User: The target is a bacterial DUF721 domain-containing protein: MRKKNTELLSDVIRQVLREHHLDRPLNEKRLIESWPLVLGTNIMQYTSELVVKNRILYVTLTSSVLRHDLFMSREEIKKSLNDRVGVEVIVDIVFK

The starting antibody Fv is: VH: QVQLVQSGAEVKKPGSSVKVSCKASGGTLSDVRISWVRQAPGQGLEYLGYILPAIDQARYNQKFKGRVTITADKSTSTAYMELSSLRSEDTAVYYCARTDFDDETGKTRAYWGQGTMVTVSS VL: DVVMTQSPLSLPVTLGQPASISCRSSQSLPKEYGYIYLYWFQQRPGQSPRRLIYKVSNRDSGVPDRFSGSGSGTDFTLKISRVEAEDVGVYYCMQFLEFPATFGQGTKLEIK

The predicted pose of the binder on its target:
Amino acid sequence: MRKKNTELLSDVIRQVLREHHLDRPLNEKRLIESWPLVLGTNIMQYTSELVVKNRILYVTLTSSVLRHDLFMSREEIKKSLNDRVGVEVIVDIVFK
Amino acid sequence: QVQLVQSGAEVKKPGSSVKVSCKASGGTLSDVRISWVRQAPGQGLEYLGYILPAIDQARYNQKFKGRVTITADKSTSTAYMELSSLRSEDTAVYYCARTDFDDETGKTRAYWGQGTMVTVSS
Amino acid sequence: DVVMTQSPLSLPVTLGQPASISCRSSQSLPKEYGYIYLYWFQQRPGQSPRRLIYKVSNRDSGVPDRFSGSGSGTDFTLKISRVEAEDVGVYYCMQFLEFPATFGQGTKLEIK
């Protein structure tokens, strides 16, 4: 196997990933995985849904007091989640 | 119903710390906010911060710049507020307040402790 | 911090007459989940505060029908349709849409 073919194939693979935006779903998964790391593992007992759509994190909570509290802190939470991924994955959080 | 019983009055010197307890009789801590509010003699109400015991998270009014620590012990249904580096202007009645949220009805219920007088004098 | 401004600060009222207390916020208090996080408290002489109204207009358990709350945006009102002797005390509005929660200065209601 020639070294030149391996280098060209890896360049094509990287370009295909960028052209099809495949790094975006990985970063969204990492952001969602960061939810309990930012808010503590106990938050998962009260979180029924986490979805990223159109750069917005949609959060469904089963506790009214937590929903109110997290809404008050939404900018801090957004910054912490994006910082843990290392890129700006989301621009807003919506609580339901 | 739920009663909040606070620890007794305290007299403290400037530079010391005080820790006030707030014990709840009845209920669980699963959908509850416990807040701390103070009232200087002849003055209005001032919010110190709160704790959400379900997730063991507290928030503090920045005015106090890290002098306030709020904790809760779920096994004893007791919340605590500690105020450090006391000054004469910290002389006040300190209240705990508990808000219970009912997800089925959307109603909330509020309960206040009897207050704890803290006097800071040289 | 959101500043809450009450008016009047002193409210002498004749027994049986209506009373009205105004509360204005330094910024709009929009709805969140169908609610505006605006509250009213009563503190009778020598007692702890007691919540009267939550989320603008909802009376707490045991609060008489003569108390009502209303308002939106920056302007909120607590009304007492007929003042009784037991209504003497200081009334506070509070917002908790933005941390920290903040109170108005208080309105002292007295029977003249």
């Amino acid at each position: 196997m020639r070294k030149k073919n391996t280098e060209l194939l890896s360049d094509v693979i990287r370009q295909v990933l960028r052209e099809h935006h495949l790094d975006r779903p990985l970063n969204e998964k990492r952001l969602i995985e960061s939810w309990p790391l930012v808010l503590g593992t106990n938050i998962m007992q009260y979180t029924s849904e986490l979805v990223v759509k159109n750069r917005i994190l949609y959060v469904t909570l089963t506790s009214s007091v937590l929903r109110h509290d997290l809404f008050m802190s939404r900018e801090e939470i957004k910054k912490s989640l994006n910082d843990r991924v290392g890129v700006e994955v989301i621009v807003d959080i919506v609580f339901k | 119903q739920v009663q909040l019983v606070q620890s007794g009055a305290e007299v403290k010197k400037p530079g010391s710390s005080v820790k006030v307890s707030c014990k709840a009789s009845g209920g669980t801590l699963s959908d509850v906010r416990i807040s701390w509010v103070r009232q200087a003699p002849g003055q209005g109400l001032e919010y110190l911060g709160y704790i959400l015991p379900a997730i063991d998270q507290a928030r503090y009014n920045q005015k106090f710049k890290g002098r306030v620590t709020i904790t809760a012990d779920k096994s004893t249904s007791t919340a605590y507020m500690e105020l450090s580096s006391l000054r004469s202007e910290d002389t006040a009645v300190y209240y705990c307040a508990r808000t219970d949220f009912d997800d089925e009805t959307g109603k909330t219920r509020a309960y206040w402790g009897q207050g704890t007088m803290v006097t800071v004098s040289s | 911090d959101v500043v809450m401004t009450q008016s009047p600060l002193s409210l002498p009222v004749t027994l049986g007459q209506p009373a009205s207390i105004s509360c204005r916020s330094s910024q709009s208090l929009p709805k969140e989940y169908g609610y505006i996080y605006l509250y009213w408290f009563q503190q009778r002489p020598g007692q702890s505060p007691r919540r009267l109204i939550y989320k603008v207009s909802n009376r707490d358990s045991g609060v008489p029908d003569r108390f009502s709350g209303s308002g939106s945006g920056t302007d909120f009102t607590l009304k007492i349709s007929r003042v009784e002797a037991e209504d003497v005390g200081v009334y506070y509005c509070m917002q908790f849409l933005e941390f920290p929660a903040t109170f108005g200065q208080g309105t002292k209601l007295e029977i003249k």

Model: Every structure and binding effect discussed here is a prediction; nothing has been measured.

User: With each chain numbered sequentially, H: and L: marking the heavy and light chains, and target residues unprefixed, what does L:Y33S do in the first round?

Model: The calculation rates it about level with the start. In CDR-L1, L:Y33 lies against R67 and F95 and hydrogen-bonds to the F95 backbone. Serine only grazes F95, so the tyrosine's contacts seem to bring little net benefit. The start remains the running best.

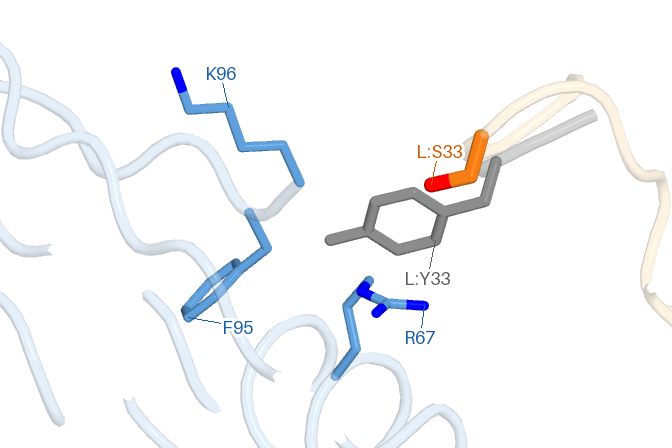
L:Y33S beside R67, F95 and K96, with the old side chain gray, the new one orange and target residues blue. Each close-up shows one of several predicted models, with close polar atoms joined by dashes; the text follows the consensus of the predictions, so the two can differ.

User: What about H:R33H, in CDR-H1?

Model: It is strongly disfavored by the calculation. H:R33 rests on V65 and hydrogen-bonds to H68. Histidine is shorter and mostly uncharged, so it may be unable to fill that role, but the variant has no reliable pose to confirm this.

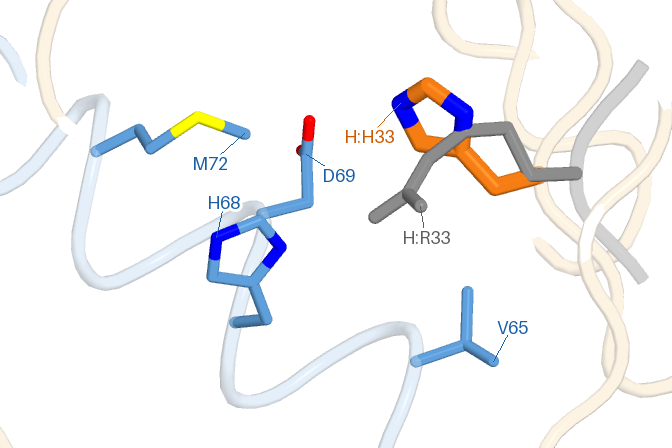
H:R33H with target residues V65, H68, D69 and M72.

User: How does H:D103F fare?

Model: The calculation heavily disfavors it. This CDR-H3 aspartate hydrogen-bonds to both the side chain and backbone of S64. A phenyl ring can make neither bond and needs more room. Either could explain the result, though the modelled complex is too uncertain to tell.

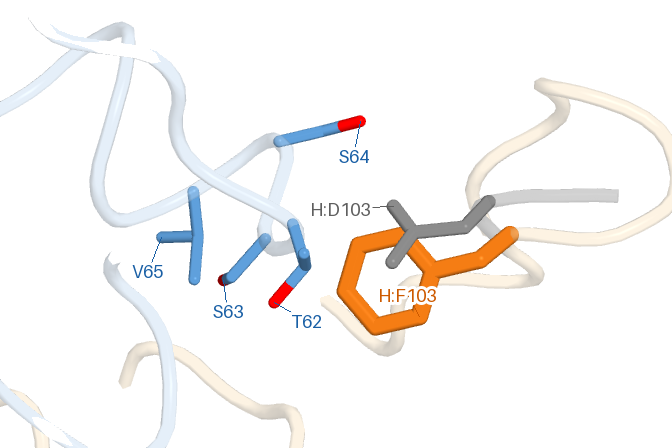
H:D103F laid onto the earlier design's pose, near T62, S63, S64 and V65.

User: And L:F96H, in CDR-L3?

Model: It comes out about even and is not kept. L:F96 sits against H68 and M72, with a backbone hydrogen bond to H68, whereas histidine just brushes M72. Elsewhere, H:Y50 loses its D69 hydrogen bond and M72 contact, while H:R33 gains a salt bridge to D69 that may offset the losses.

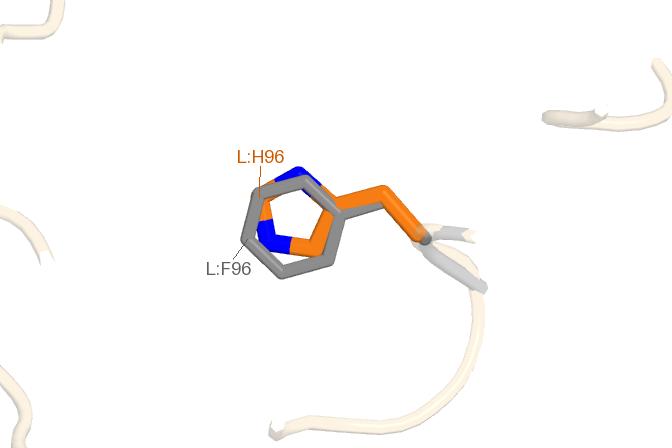
L:F96H, with the old binder laid onto the new pose.

User: What happens with H:R33M?

Model: This mutation is disfavored. Methionine preserves the packing on V65 but lacks the hydrogen bond to H68. Together with the histidine result, that suggests the position needs both arginine's reach and its charged, hydrogen-donating tip.

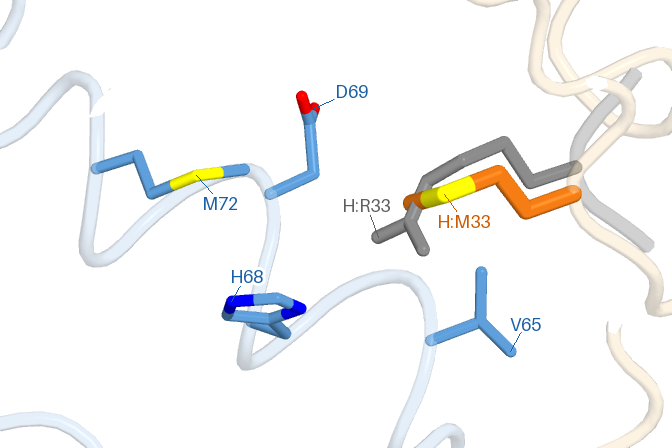
H:R33M near V65, H68, D69 and M72.

User: What does H:L52D do in CDR-H2?

Model: The calculation disfavors it by a wide margin. Leucine packs against D69, so aspartate would probably put two negative charges side by side. That remains an inference, because the variant cannot be placed on the target with confidence.

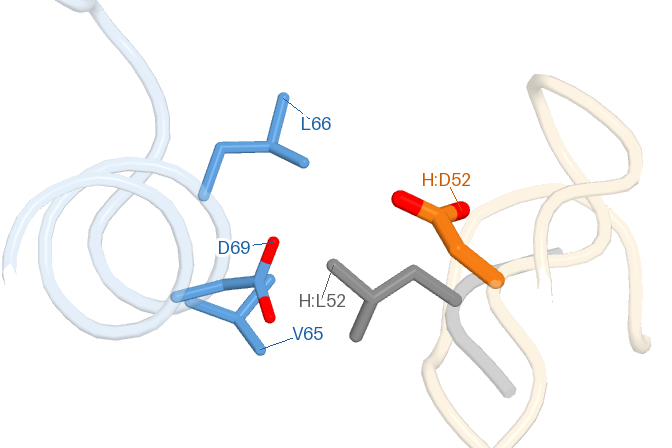
H:L52D laid onto the earlier design's pose, beside V65, L66 and D69.

User: How about L:Y37H?

Model: The prediction hardly moves, so tyrosine stays. Either ring at this CDR-L1 position lies against H68. The H:S30 backbone gains a hydrogen bond to Y46 and L:E32 picks up H68, while H:Y50 leaves M72, with no evident net gain.

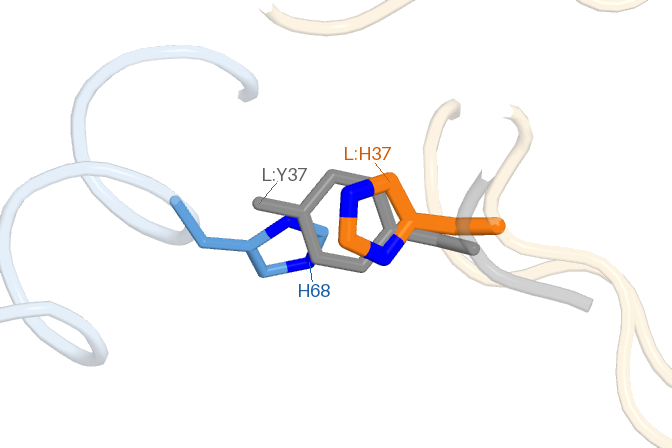
L:Y37H next to target residue H68.

User: What comes of H:D31L, in CDR-H1?

Model: It is neither favored nor disfavored. Aspartate's hydrogen bond to S63 gives way to leucine packing on N42 and Y46, and the pose shifts. H:I55 reaches L39 and I77, H:R33 trades its H68 bond for a D69 salt bridge, and H:Y50 loses its hold on D69. These exchanges appear to cancel, and the mutation is left behind.

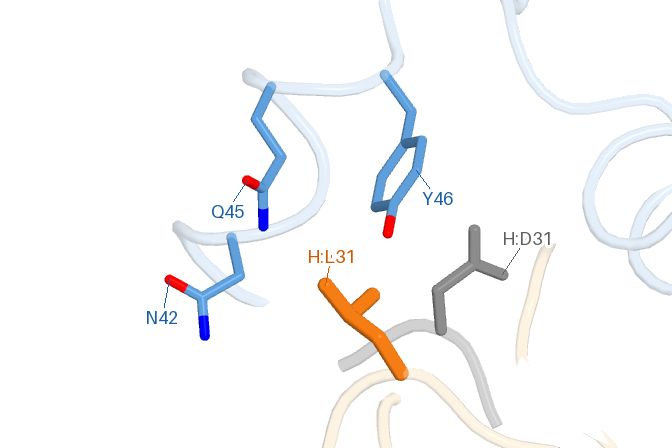
H:D31L near N42, Q45 and Y46, with the old binder laid onto the new pose.

User: And L:E32W?

Model: The calculation shows no real preference, leaving the start as the running best. This CDR-L1 glutamate touches F71, and the larger tryptophan spreads over R67 and H68 as well. The contacts do not explain why the extra coverage brings nothing.

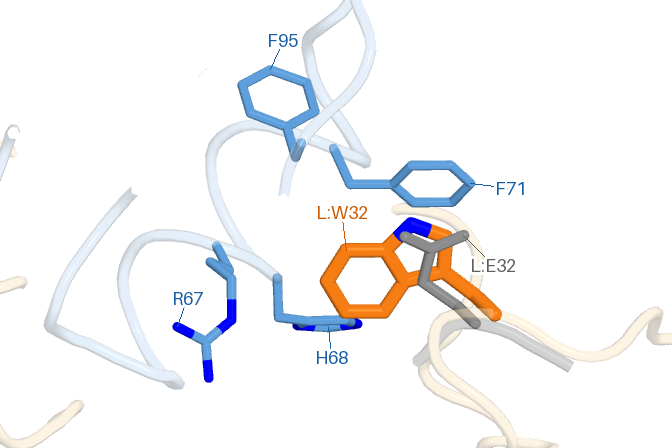
L:E32W with R67, H68, F71 and F95.

User: What is the effect of H:Q57W?

Model: It is favored by the calculation and becomes the running best. In CDR-H2, glutamine hydrogen-bonds to the L39 backbone, while tryptophan settles against L39 and L70. Covering these helical leucines with a broad ring plausibly outweighs the lost bond. H:R33 also gains the D69 salt bridge and H:R59 packs against S73, though H:Y50 gives up its D69 hydrogen bond and M72 contact.

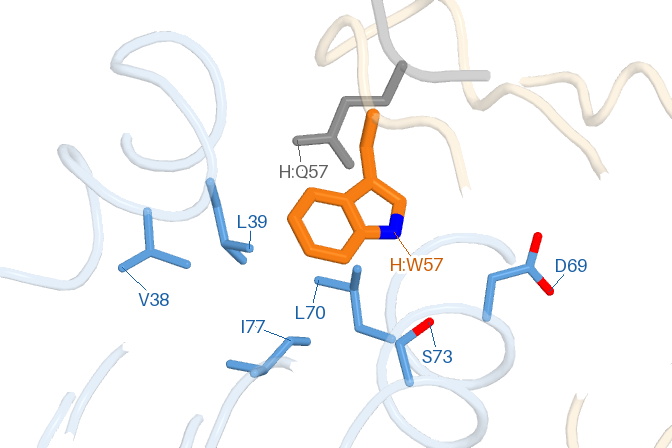
H:Q57W among V38, L39, D69, L70, S73 and I77.

User: On that background, what does L:Y33L do?

Model: The calculation favors it, so it is carried forward with H:Q57W. Here tyrosine touches F71 and F95 and bonds to the F95 backbone. Leucine drops the bond, keeps both phenylalanine contacts and adds R67. Since serine is roughly neutral in the starting design, the bond seems dispensable, and a compact hydrophobic side chain may simply fit this patch better.

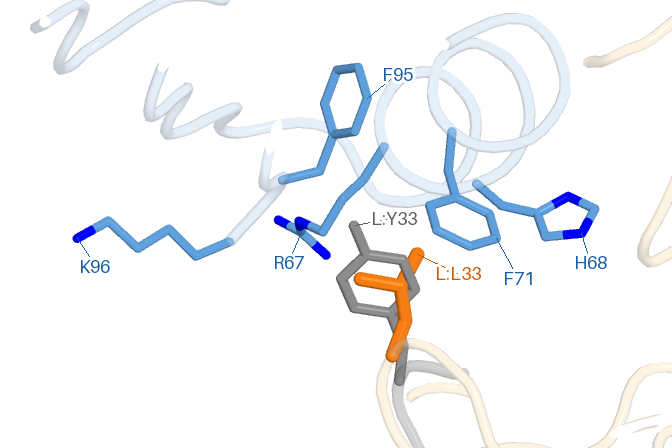
L:Y33L beside R67, H68, F71, F95 and K96.

User: What about H:A54Q, in CDR-H2?

Model: It roughly ties with the running best and is not adopted. Alanine already meets Y46; glutamine extends to L66 too, while H:Y50 regains M72 and H:W57 touches S73. The cost of partly burying a polar amide might cancel the added packing.

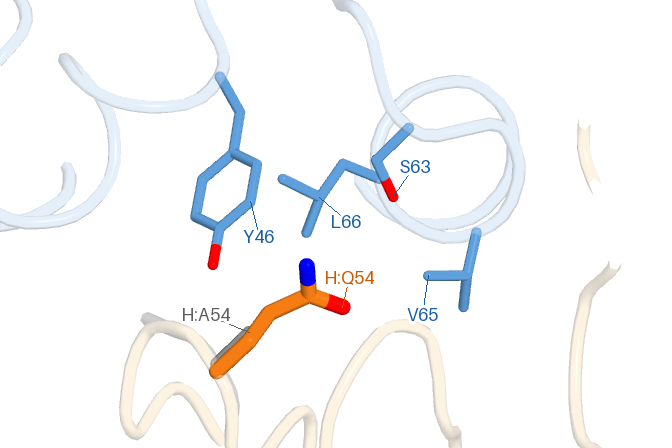
H:A54Q near Y46, S63, V65 and L66.

User: How does H:L52I compare?

Model: This one is favored and joins the running best. Both isomers contact L66 and D69, so the visible changes lie elsewhere. H:D31 now packs against and hydrogen-bonds to Y46, and the H:A54 backbone bonds to N42. Meanwhile H:I55 leaves L66, and H:D103 loses its S64 packing and its bond to that residue's backbone. Branching closer to the main chain may reposition the loop while keeping the site nonpolar, which aspartate does not.

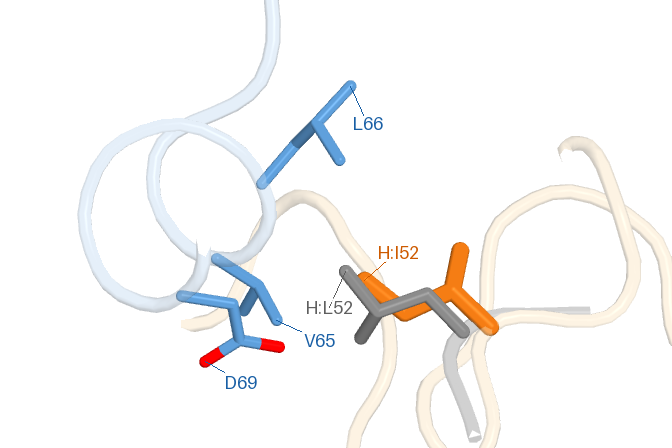
H:L52I with V65, L66 and D69.

User: And H:G106D, in CDR-H3?

Model: The calculation is indifferent, and glycine stays. Neither residue makes lasting contact with the target, which probably explains why the added charge is tolerated.

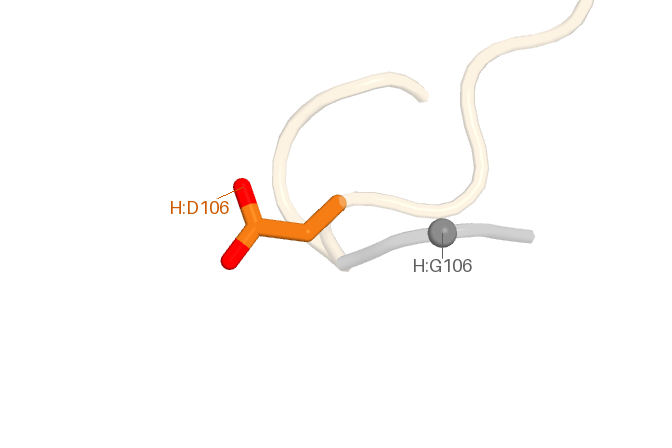
A close-up of H:G106D.

User: What does L:F96Y do?

Model: It leaves the prediction essentially unchanged and is not retained. Tyrosine keeps phenylalanine's packing on H68 and M72 and the backbone bond to H68, and adds a hydrogen bond to D69. That bond may only repay the cost of removing water from the two groups.

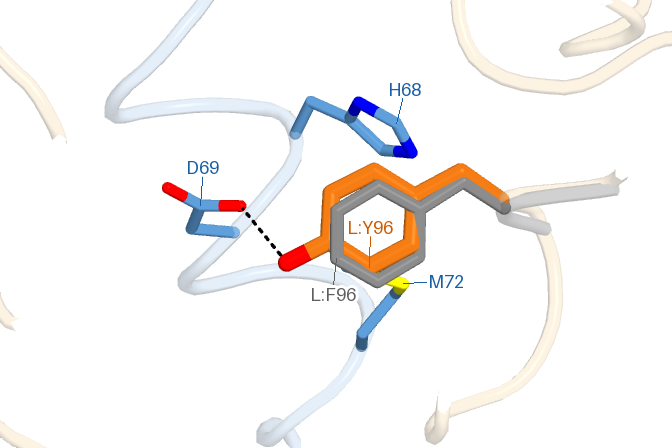
L:F96Y beside H68, D69 and M72.

User: How does the same substitution fare in CDR-H3, as H:F101Y?

Model: It is sharply disfavored by the calculation. H:F101 nestles among Y46, S63, V65 and L66, with its backbone bonded to S63. Tyrosine contacts only S64. H:D31 also loses Y46 and H:R33 loses V65, although H:I55 recovers L66. The site apparently has no room for a hydroxyl, so the ring is displaced and its neighbors are disturbed.

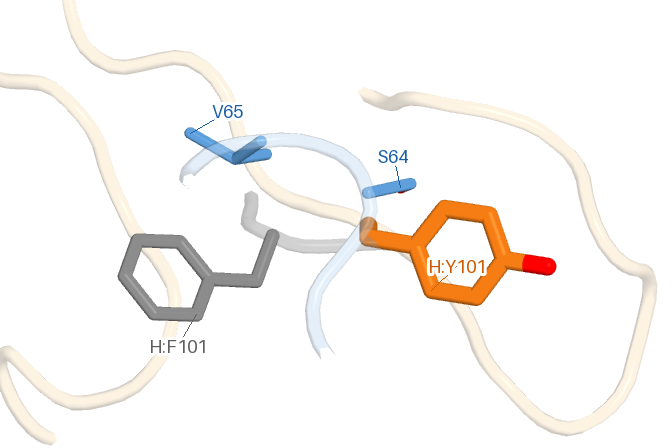
H:F101Y near S64 and V65, with the old binder laid onto the new pose.

User: What about H:E104I?

Model: There is little to choose between them, so the running best stands. This CDR-H3 glutamate only skims S64, and isoleucine has no persistent contact. Nearby, H:D102 gains packing and hydrogen bonds with S64 as H:F101 loses its backbone bond to S63, apparently an even trade.

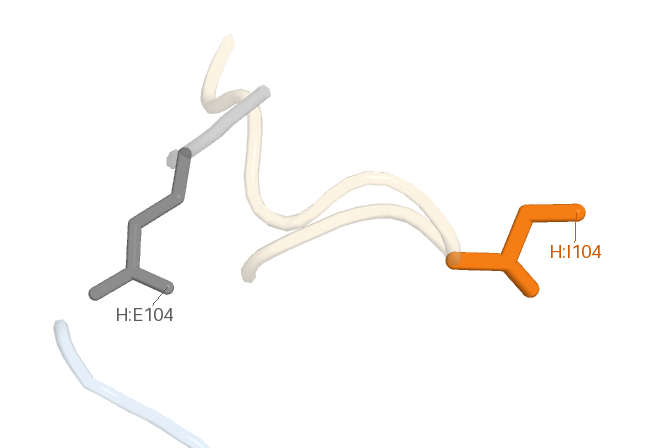
H:E104I, with the old binder laid onto the new pose.

User: And L:Y37S?

Model: The calculation treats it as about equal, and it is not kept. Tyrosine's packing on H68 dwindles to a faint touch with serine. Again H:D102 engages S64 while H:F101 loses its S63 bond. With histidine also tolerated, tyrosine seems inessential here.

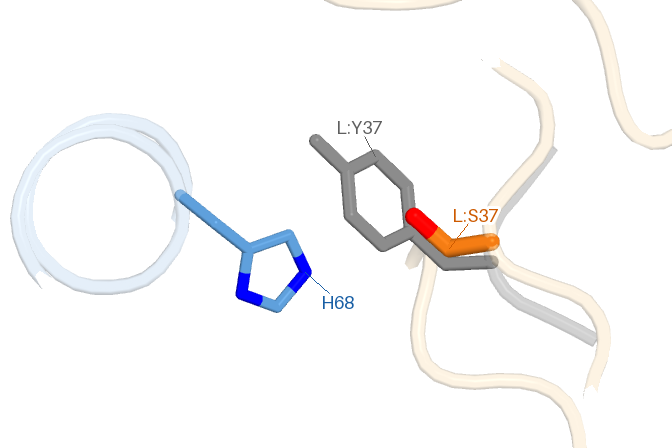
L:Y37S next to H68.

User: Which design is best overall?

Model: It is H:L52I + H:Q57W + L:Y33L, which the calculation strongly favors over the start and models with a confident interface. Its sequence is: VH: QVQLVQSGAEVKKPGSSVKVSCKASGGTLSDVRISWVRQAPGQGLEYLGYIIPAIDWARYNQKFKGRVTITADKSTSTAYMELSSLRSEDTAVYYCARTDFDDETGKTRAYWGQGTMVTVSS VL: DVVMTQSPLSLPVTLGQPASISCRSSQSLPKELGYIYLYWFQQRPGQSPRRLIYKVSNRDSGVPDRFSGSGSGTDFTLKISRVEAEDVGVYYCMQFLEFPATFGQGTKLEIK

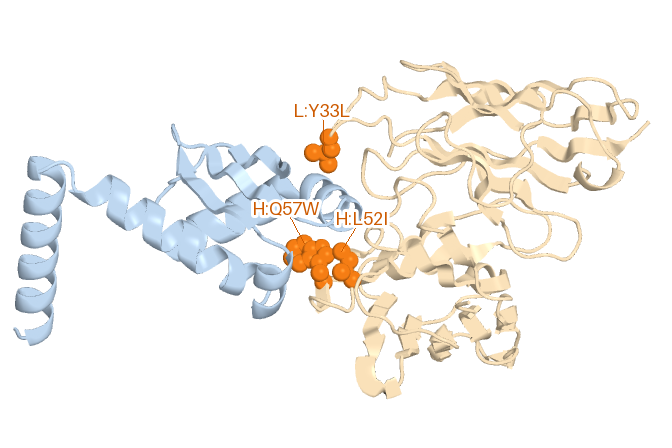
The whole final complex, with the target pale blue, the binder pale orange and the side chains that differ from the start as orange spheres.

User: What does this target want from a binder?

Model: The predictions favor well-fitted hydrophobic side chains: tryptophan at H:57 over L39, L70 and I77; isoleucine at H:52 against L66 and D69; leucine at L:33 beside F71 and F95; and phenylalanine at H:101 among Y46, V65 and L66. They also favor arginine at H:33, which rests on V65, hydrogen-bonds to H68 and pairs with D69.

Positions L:32, L:37, L:96, H:31, H:54, H:104 and H:106 tolerate the substitutions tried, and extra contacts alone do not ensure better predicted binding. The calculations argue against histidine or methionine at H:33, a negative charge at H:52 beside D69, a hydroxyl on the H:101 ring, and a bulky aromatic in place of H:D103.